Nanobody mutations against a Chloroflexota retroviral aspartyl protease

The target is a retroviral aspartyl protease from Chloroflexota.

Target sequence: MGTVYQTIEVGSLQGGAMIELETIVDTGAADSVMPSGVLAELGILPVEEISCTLADGSTVDWGYGSAMIRIDGRQWPCPVIFGPDDLESYLLGATTLEIFKLTVDPVNNQLRPVTTSRLGWGGSV

Starting nanobody, numbered sequentially like the target: QVQLQESGGGLVQAGGSLRLSCAASGSSDIFDGMGWYRQAPGKQREFVAISIAGKTFYAGSVKGRFTISRDNAKNTVYLQMNSLEPEDTAVYYCNVRQGDDEYWGQGTQVTVSA

Here is the predicted structure of the unmutated complex.
């Protein structure tokens, strides 16, 4: 399974310019992580702090807020964690995938729409 | 044809509460997102709150004071507004989204007096 990259656009919920970011899809992360300085230049400010567990098991308190995220011509408000300015990889987390109804295609190393059939008709027959 | 009807606006004193409702008609489907925007006189429309994918999101200026909820069986979204301030005075617009489609209500006036 290779690394899945996804280019997104990010902007303020209040409108204005958006910027393009390349992200790594991380289904193990609940929330997307982006550099605080990039978000601040877009006028996106944290509204609270959230405790984050890093890969080494340690915890940090980082800012938490919302941004407008655009993927393939669709845009939705999504949560974002305000990571350090020297963040090496920007993460696209599971909550944003859920909002966009996207899932990982491991064969092609890309995102694809969730194919969901409502089969809750009682199914027993 | 989807139609939205907001209600629950009015005049309230600072520190008071209001509950807005927005009922969607003309569709039997559950909407992807339902939320609220507002526009004060002479200002641009601004985001207030949205319910999507089982999550809620709030503008920083209303977080902790406003609560969004929805009743999918009635295709209705609610905004409970507590601890209202004069700065919350605006026309509040319901916004619903389904796939690529976006719908807006005609708005309900909320006025908060000092």
């Amino acid at each position: 399974m290779g690394t899945v990259y996804q280019t997104i656009e990010v902007g303020s919920l209040q409108g204005g310019a958006m910027i393009e970011l390349e992200t790594i899809v991380d289904t193990g992360a609940a929330d997307s992580v982006m550099p605080s300085g990039v978000l601040a230049e877009l006028g996106i400010l944290p509204v609270e702090e959230i405790s984050c567990t890093l890969a080494d098991g340690s915890t940090v308190d980082w800012g938490y807020g919302s941004a407008m995220i655009r993927i393939d011509g669709r845009q939705w408000p999504c949560p974002v964690i305000f990571g350090p300015d020297d963040l090496e990889s920007y993460l696209l987390g599971a909550t944003t995938l859920e909002i966009f109804k996207l899932t990982v295609d491991p064969v092609n190393n890309q995102l694809r729409p969730v194919t969901t059939s409502r089969l809750g008709w009682g199914g027993s027959v | 044809q989807v139609q939205l009807q907001e209600s629950g606006g009015g005049l309230v004193q600072a520190g008071g509460s209001l509950r807005l409702s927005c009922a969607a008609s003309g569709s039997s489907d559950i909407f992807d997102g339902m939320g609220w925007y507002r526009q004060a006189p002479g200002k641009q429309r601004e985001f207030v709150a949205i319910s999507i994918a089982g999550k809620t999101f709030y503008a920083g200026s209303v977080k902790g004071r406003f609560t969004i909820s929805r009743d999918n069986a009635k295709n209705t979204v609610y905004l409970q507004m507590n601890s209202l301030e004069p700065e919350d005075t605006a026309v509040y617009y319901c916004n619903v989204r389904q796939g690529d489609d976006e719908y807006w209500g005609q708005g309900t006036q909320v006025t908060v007096s000092a």

All structures and outcomes here are computed predictions rather than experimental measurements.

The first design is R97Q. The nanobody's R97, in CDR3, lies against target W76 and hydrogen bonds to the backbone of Q75. The mutation is predicted to be tolerated, with little change in rank. Glutamine keeps the W76 contact but loses the bond, which seems to contribute little in this pose. The starting sequence remains the working design.

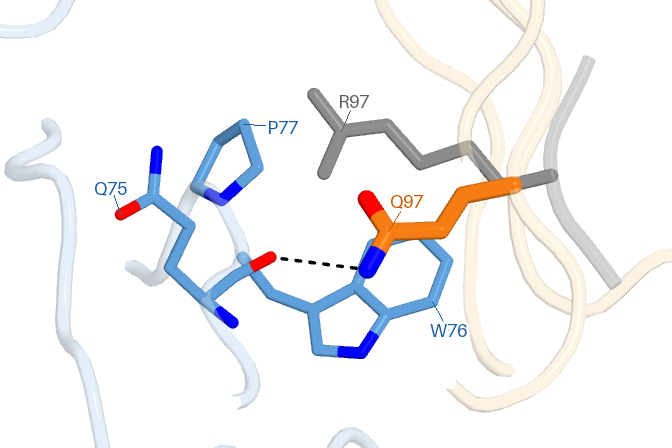
R97Q near target Q75, W76 and P77, with the old side chain gray, the new one orange and target residues blue. Each close-up shows one of several predicted models, with close polar atoms joined by dashes; the text goes by what most predictions agree on, which may be fewer bonds.

D32R changes a CDR1 aspartate that touches target W76 and forms a salt bridge with K101. This design ranks far lower and has no reliable binding pose. Reversing the charge probably turns attraction to the lysine into repulsion.

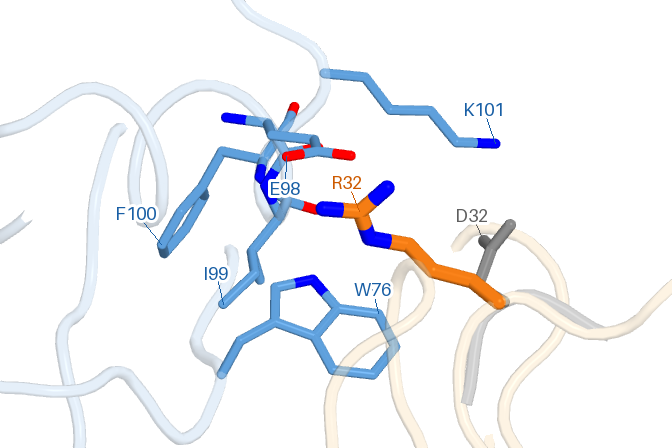
D32R overlaid on the earlier pose, with target W76, E98, I99, F100 and K101.

In CDR2, I52S replaces an isoleucine resting on target W76 and I99. It is expected to reduce affinity sharply, and the complex can no longer be modelled with confidence. A small, polar serine is presumably poor cover for these hydrophobic side chains.

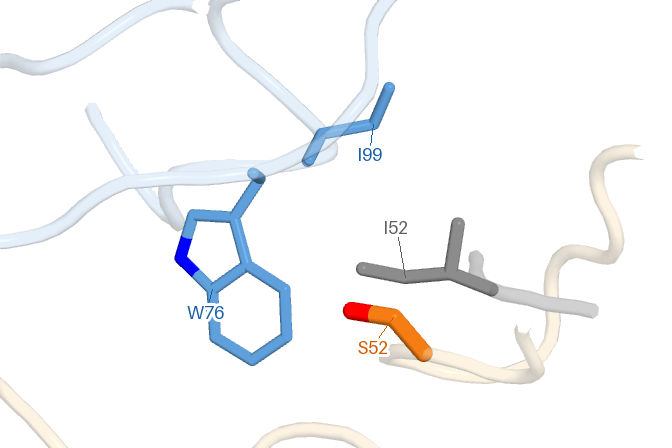
I52S beside target W76 and I99.

D100W alters a CDR3 residue that only grazes target R74. The mutation is predicted to be highly advantageous. The pose shifts, and tryptophan lies against target R74, K101 and P113. Framework F47 gains target M68 and P77, and CDR2's F57 gains S66, although some contacts go, including the salt bridge from nanobody K63 to target E48. The broad indole ring likely suits proline and the long hydrocarbon stems of arginine and lysine. This becomes the working design.

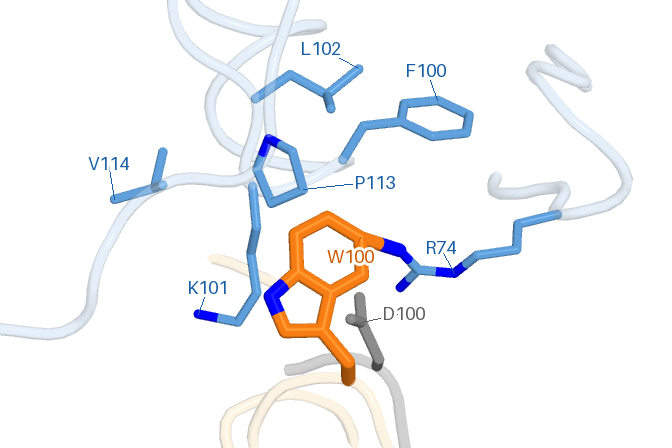
D100W, with the old binder overlaid on the new pose, among target R74, F100, K101, L102, P113 and V114.

D32Y puts tyrosine in place of the aspartate, which is still paired with target K101. A steep drop in rank follows, with no trustworthy pose. The bulky, neutral ring cannot form the salt bridge, which may explain the drop.

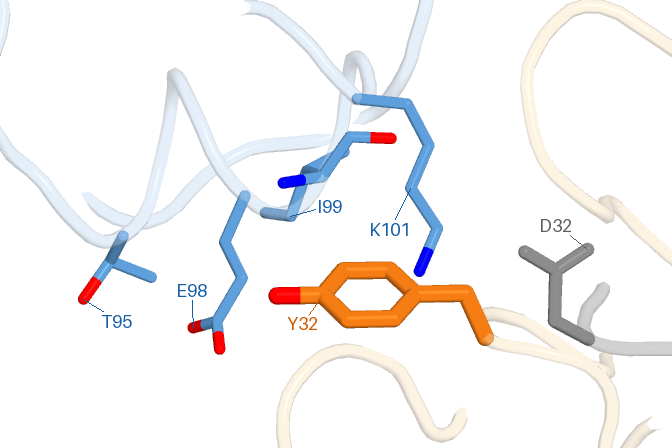
D32Y with target T95, E98, I99 and K101.

G99N adds a side chain to a CDR3 glycine that just brushes target K101. The prediction is that it is very damaging. Asparagine also hardly reaches K101, and the minor changes nearby look harmless, so the contacts do not explain this result.

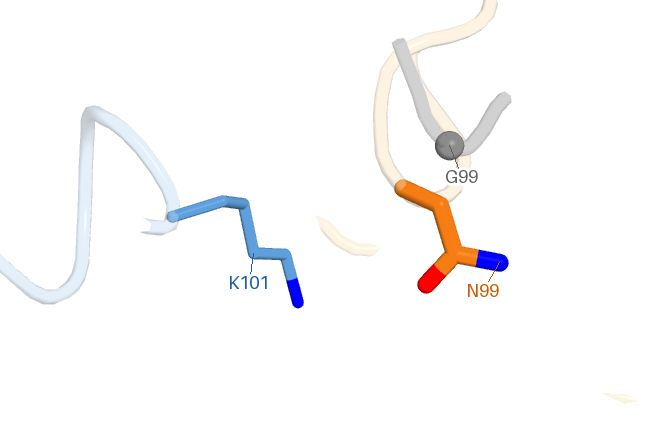
G99N next to target K101.

Next is R97I. In the shifted pose, nanobody R97 touches target W76 and K101 and hydrogen bonds to the I99 backbone, with its positive charge close to R74 and K101. Affinity is expected to fall substantially. Isoleucine removes the charge conflict and keeps W76, but its side chain cannot hydrogen bond. Losing the link to I99 may outweigh the relief.

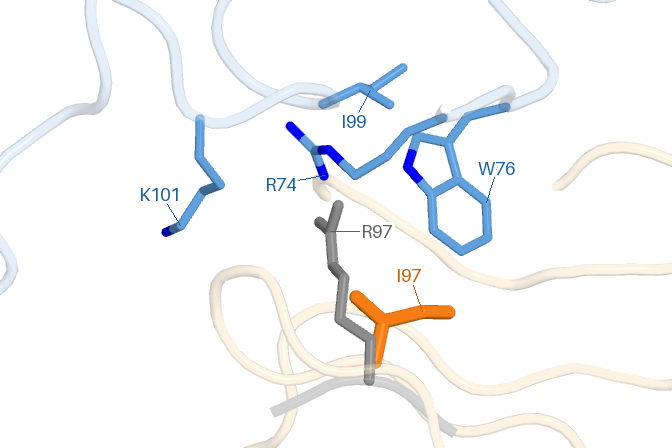
R97I among target R74, W76, I99 and K101.

F57G removes a CDR2 ring that spreads over target S66, P77, C78, P79 and I99. The design ranks much lower, and its placement on the target becomes uncertain. Glycine probably leaves this largely nonpolar patch uncovered.

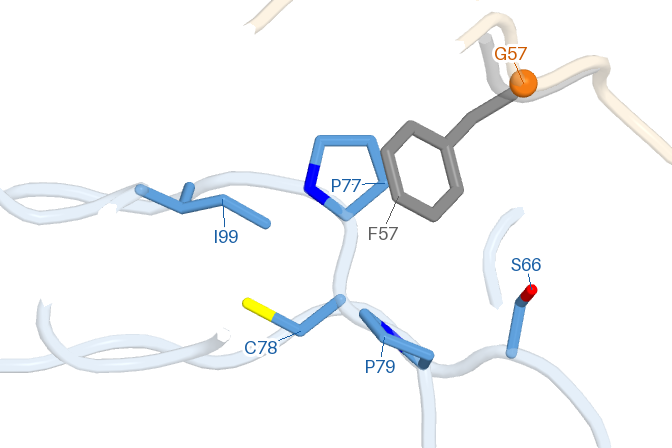
F57G overlaid on the earlier pose, with target S66, P77, C78, P79 and I99.

F57M offers the same patch a flexible, hydrophobic side chain. It is predicted to be damaging, though less so than glycine. Methionine holds target S66 and P77 through P79 but misses I99, and nanobody F47 loses target M68. Hydrophobic bulk seems to do part of the job, with a flat ring fitting better.

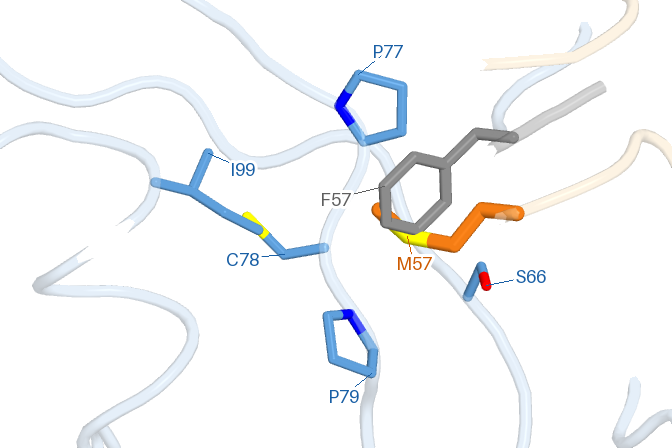
F57M against target S66, P77, C78, P79 and I99.

R97Q now comes up on the D100W background, where the arginine bonds to the target's I99 backbone and sits near R74 and K101. This time it is expected to enhance affinity. Glutamine keeps the bond and the W76 contact without the positive charge, while nanobody D32, I52 and K55 gain packing on target K101, I99 and P79, respectively. The shifted pose probably explains the difference from the first attempt, since there is now repulsion to relieve. The working design becomes D100W + R97Q.

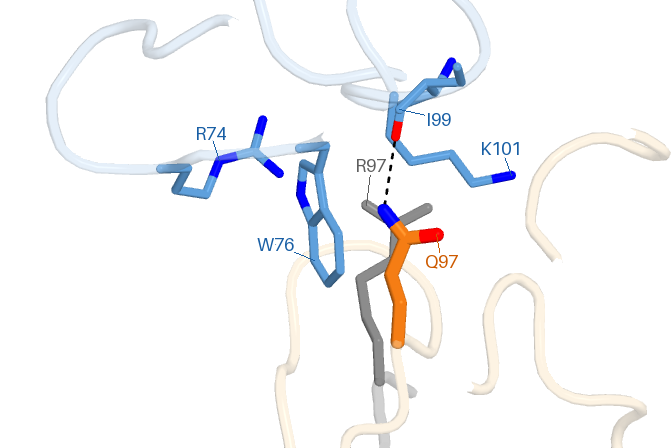
R97Q among target R74, W76, I99 and K101.

K55L replaces a CDR2 lysine lying against target P79 and T95. The design ranks higher. Leucine touches only P79, and nanobody A53 loses target I99, so added contacts are not the explanation. A nonpolar side chain may simply be a better neighbor for proline. K55L joins the working design.

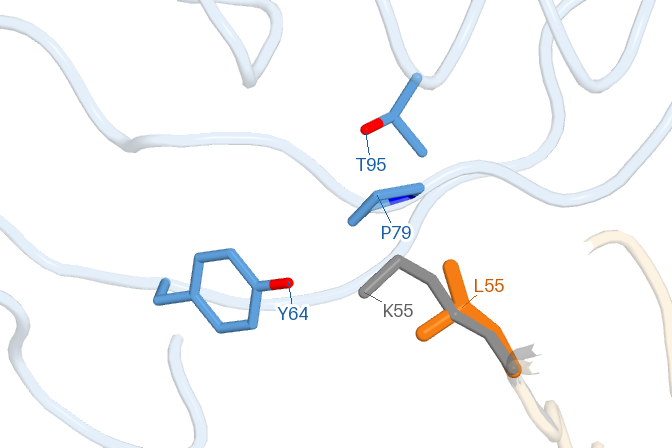
K55L near target Y64, P79 and T95.

A53Y enlarges a CDR2 alanine that touches target E98. It is predicted to be severely damaging. Tyrosine contacts target E98, I99 and K101, hydrogen bonding to K101 and the E98 backbone. However, nanobody I52 loses target I99, and Q97 and W100 lose their bonds to the backbones of target I99 and F100. The ring seems to make its contacts at the expense of better ones.

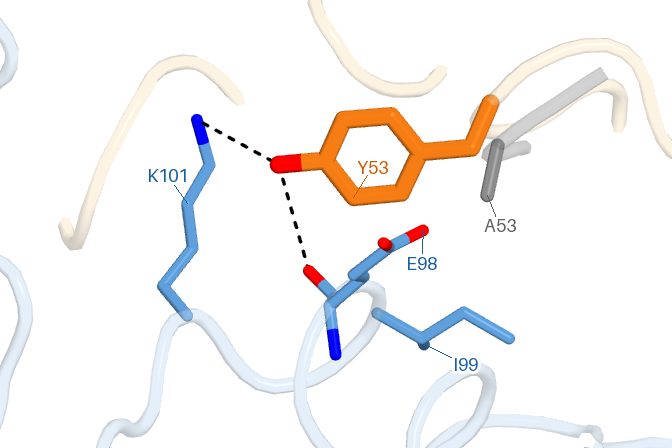
A53Y beside target E98, I99 and K101.

With D32T, the aspartate that both touches and pairs with target K101 becomes a small, neutral residue. A large reduction in affinity is expected. Threonine still touches the lysine, but the salt bridge is gone, as is the bond from nanobody W100 to the target's F100 backbone. Contact with K101 alone is apparently not enough.

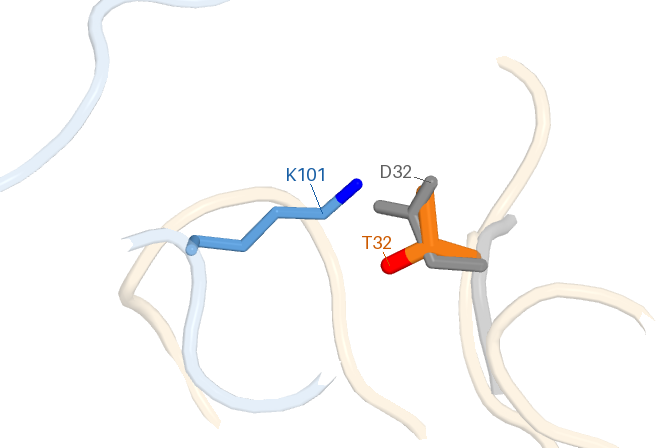
D32T next to target K101.

G99Y puts a ring on the glycine at the fringe of target K101. The mutation is predicted to be tolerated, ranking about level. Tyrosine rests on target T116 and bonds to its backbone. Nanobody W100 gains a backbone bond with target R74 but loses its links to F100 and K101. Gains and losses may cancel, and lack of room is unlikely to explain the asparagine result. The working design keeps glycine.

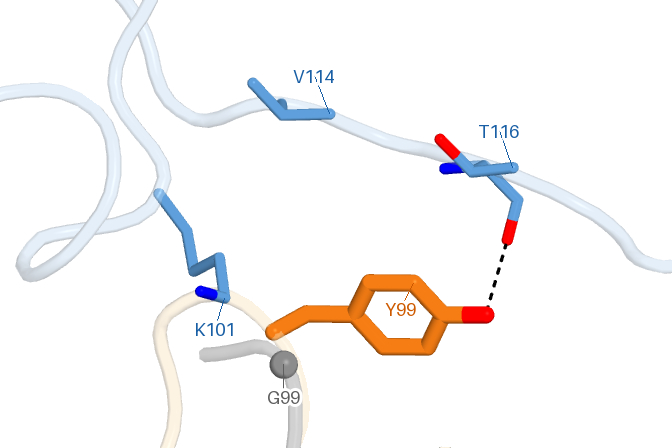
G99Y with target K101, V114 and T116.

D32E keeps the negative charge facing target K101 but lengthens the side chain by one carbon. It ranks far below the working design. Glutamate touches the lysine without forming the salt bridge, suggesting that reach matters as well as charge.

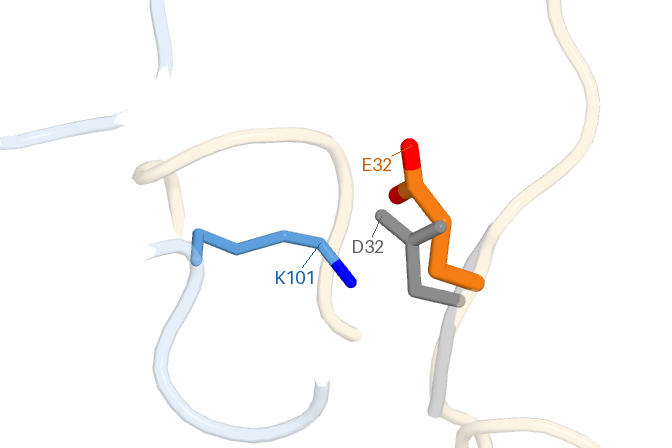
D32E next to target K101.

W100I replaces the tryptophan that lies against target R74, K101, L102 and P113 and bonds to the F100 and K101 backbones. Heavy damage is predicted. Isoleucine makes only glancing contact with R74. It is hydrophobic, but probably too short to span the site, and it lacks the indole's hydrogen bond donor.

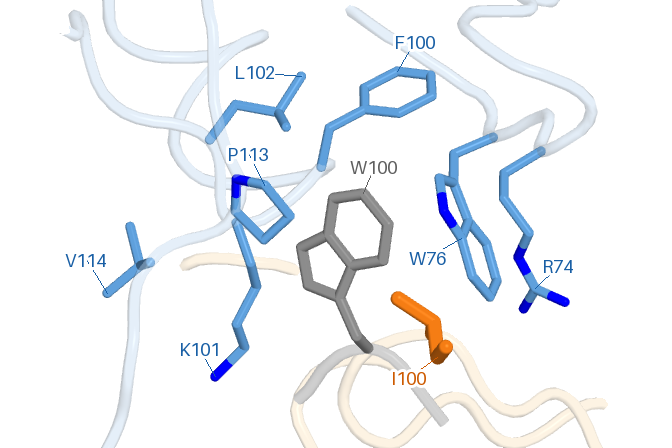
W100I among target R74, W76, F100, K101, L102, P113 and V114.

The best design overall is K55L + R97Q + D100W, which ranks far higher than the start and has a confidently predicted interface.

Final sequence: QVQLQESGGGLVQAGGSLRLSCAASGSSDIFDGMGWYRQAPGKQREFVAISIAGLTFYAGSVKGRFTISRDNAKNTVYLQMNSLEPEDTAVYYCNVQQGWDEYWGQGTQVTVSA

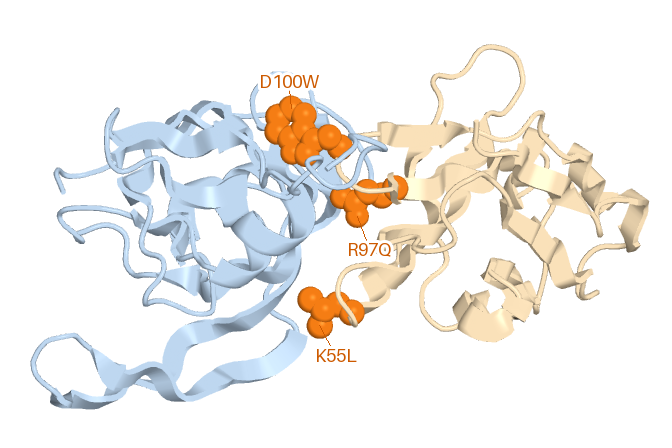
The final complex, with the target pale blue, the nanobody pale orange and the mutated side chains as orange spheres.

For this target, the predictions favor hydrophobic cover from W76 to P79 and over I99. On the nanobody, that means isoleucine at 52, an aromatic ring at 57 and leucine rather than lysine at 55, supported by F47 and I50, which were never varied. They also favor tryptophan at 100 to span target R74, K101, L102 and P113, aspartate at 32 to pair with target K101, and a neutral hydrogen bonding residue at 97 for the target's I99 backbone.

The predictions argue against positive charge near target R74 and K101, smaller side chains at nanobody positions 52, 57 and 100, a bulky ring at 53, isoleucine at 97 and asparagine at 99. At position 32 they disfavor every replacement tried, even glutamate.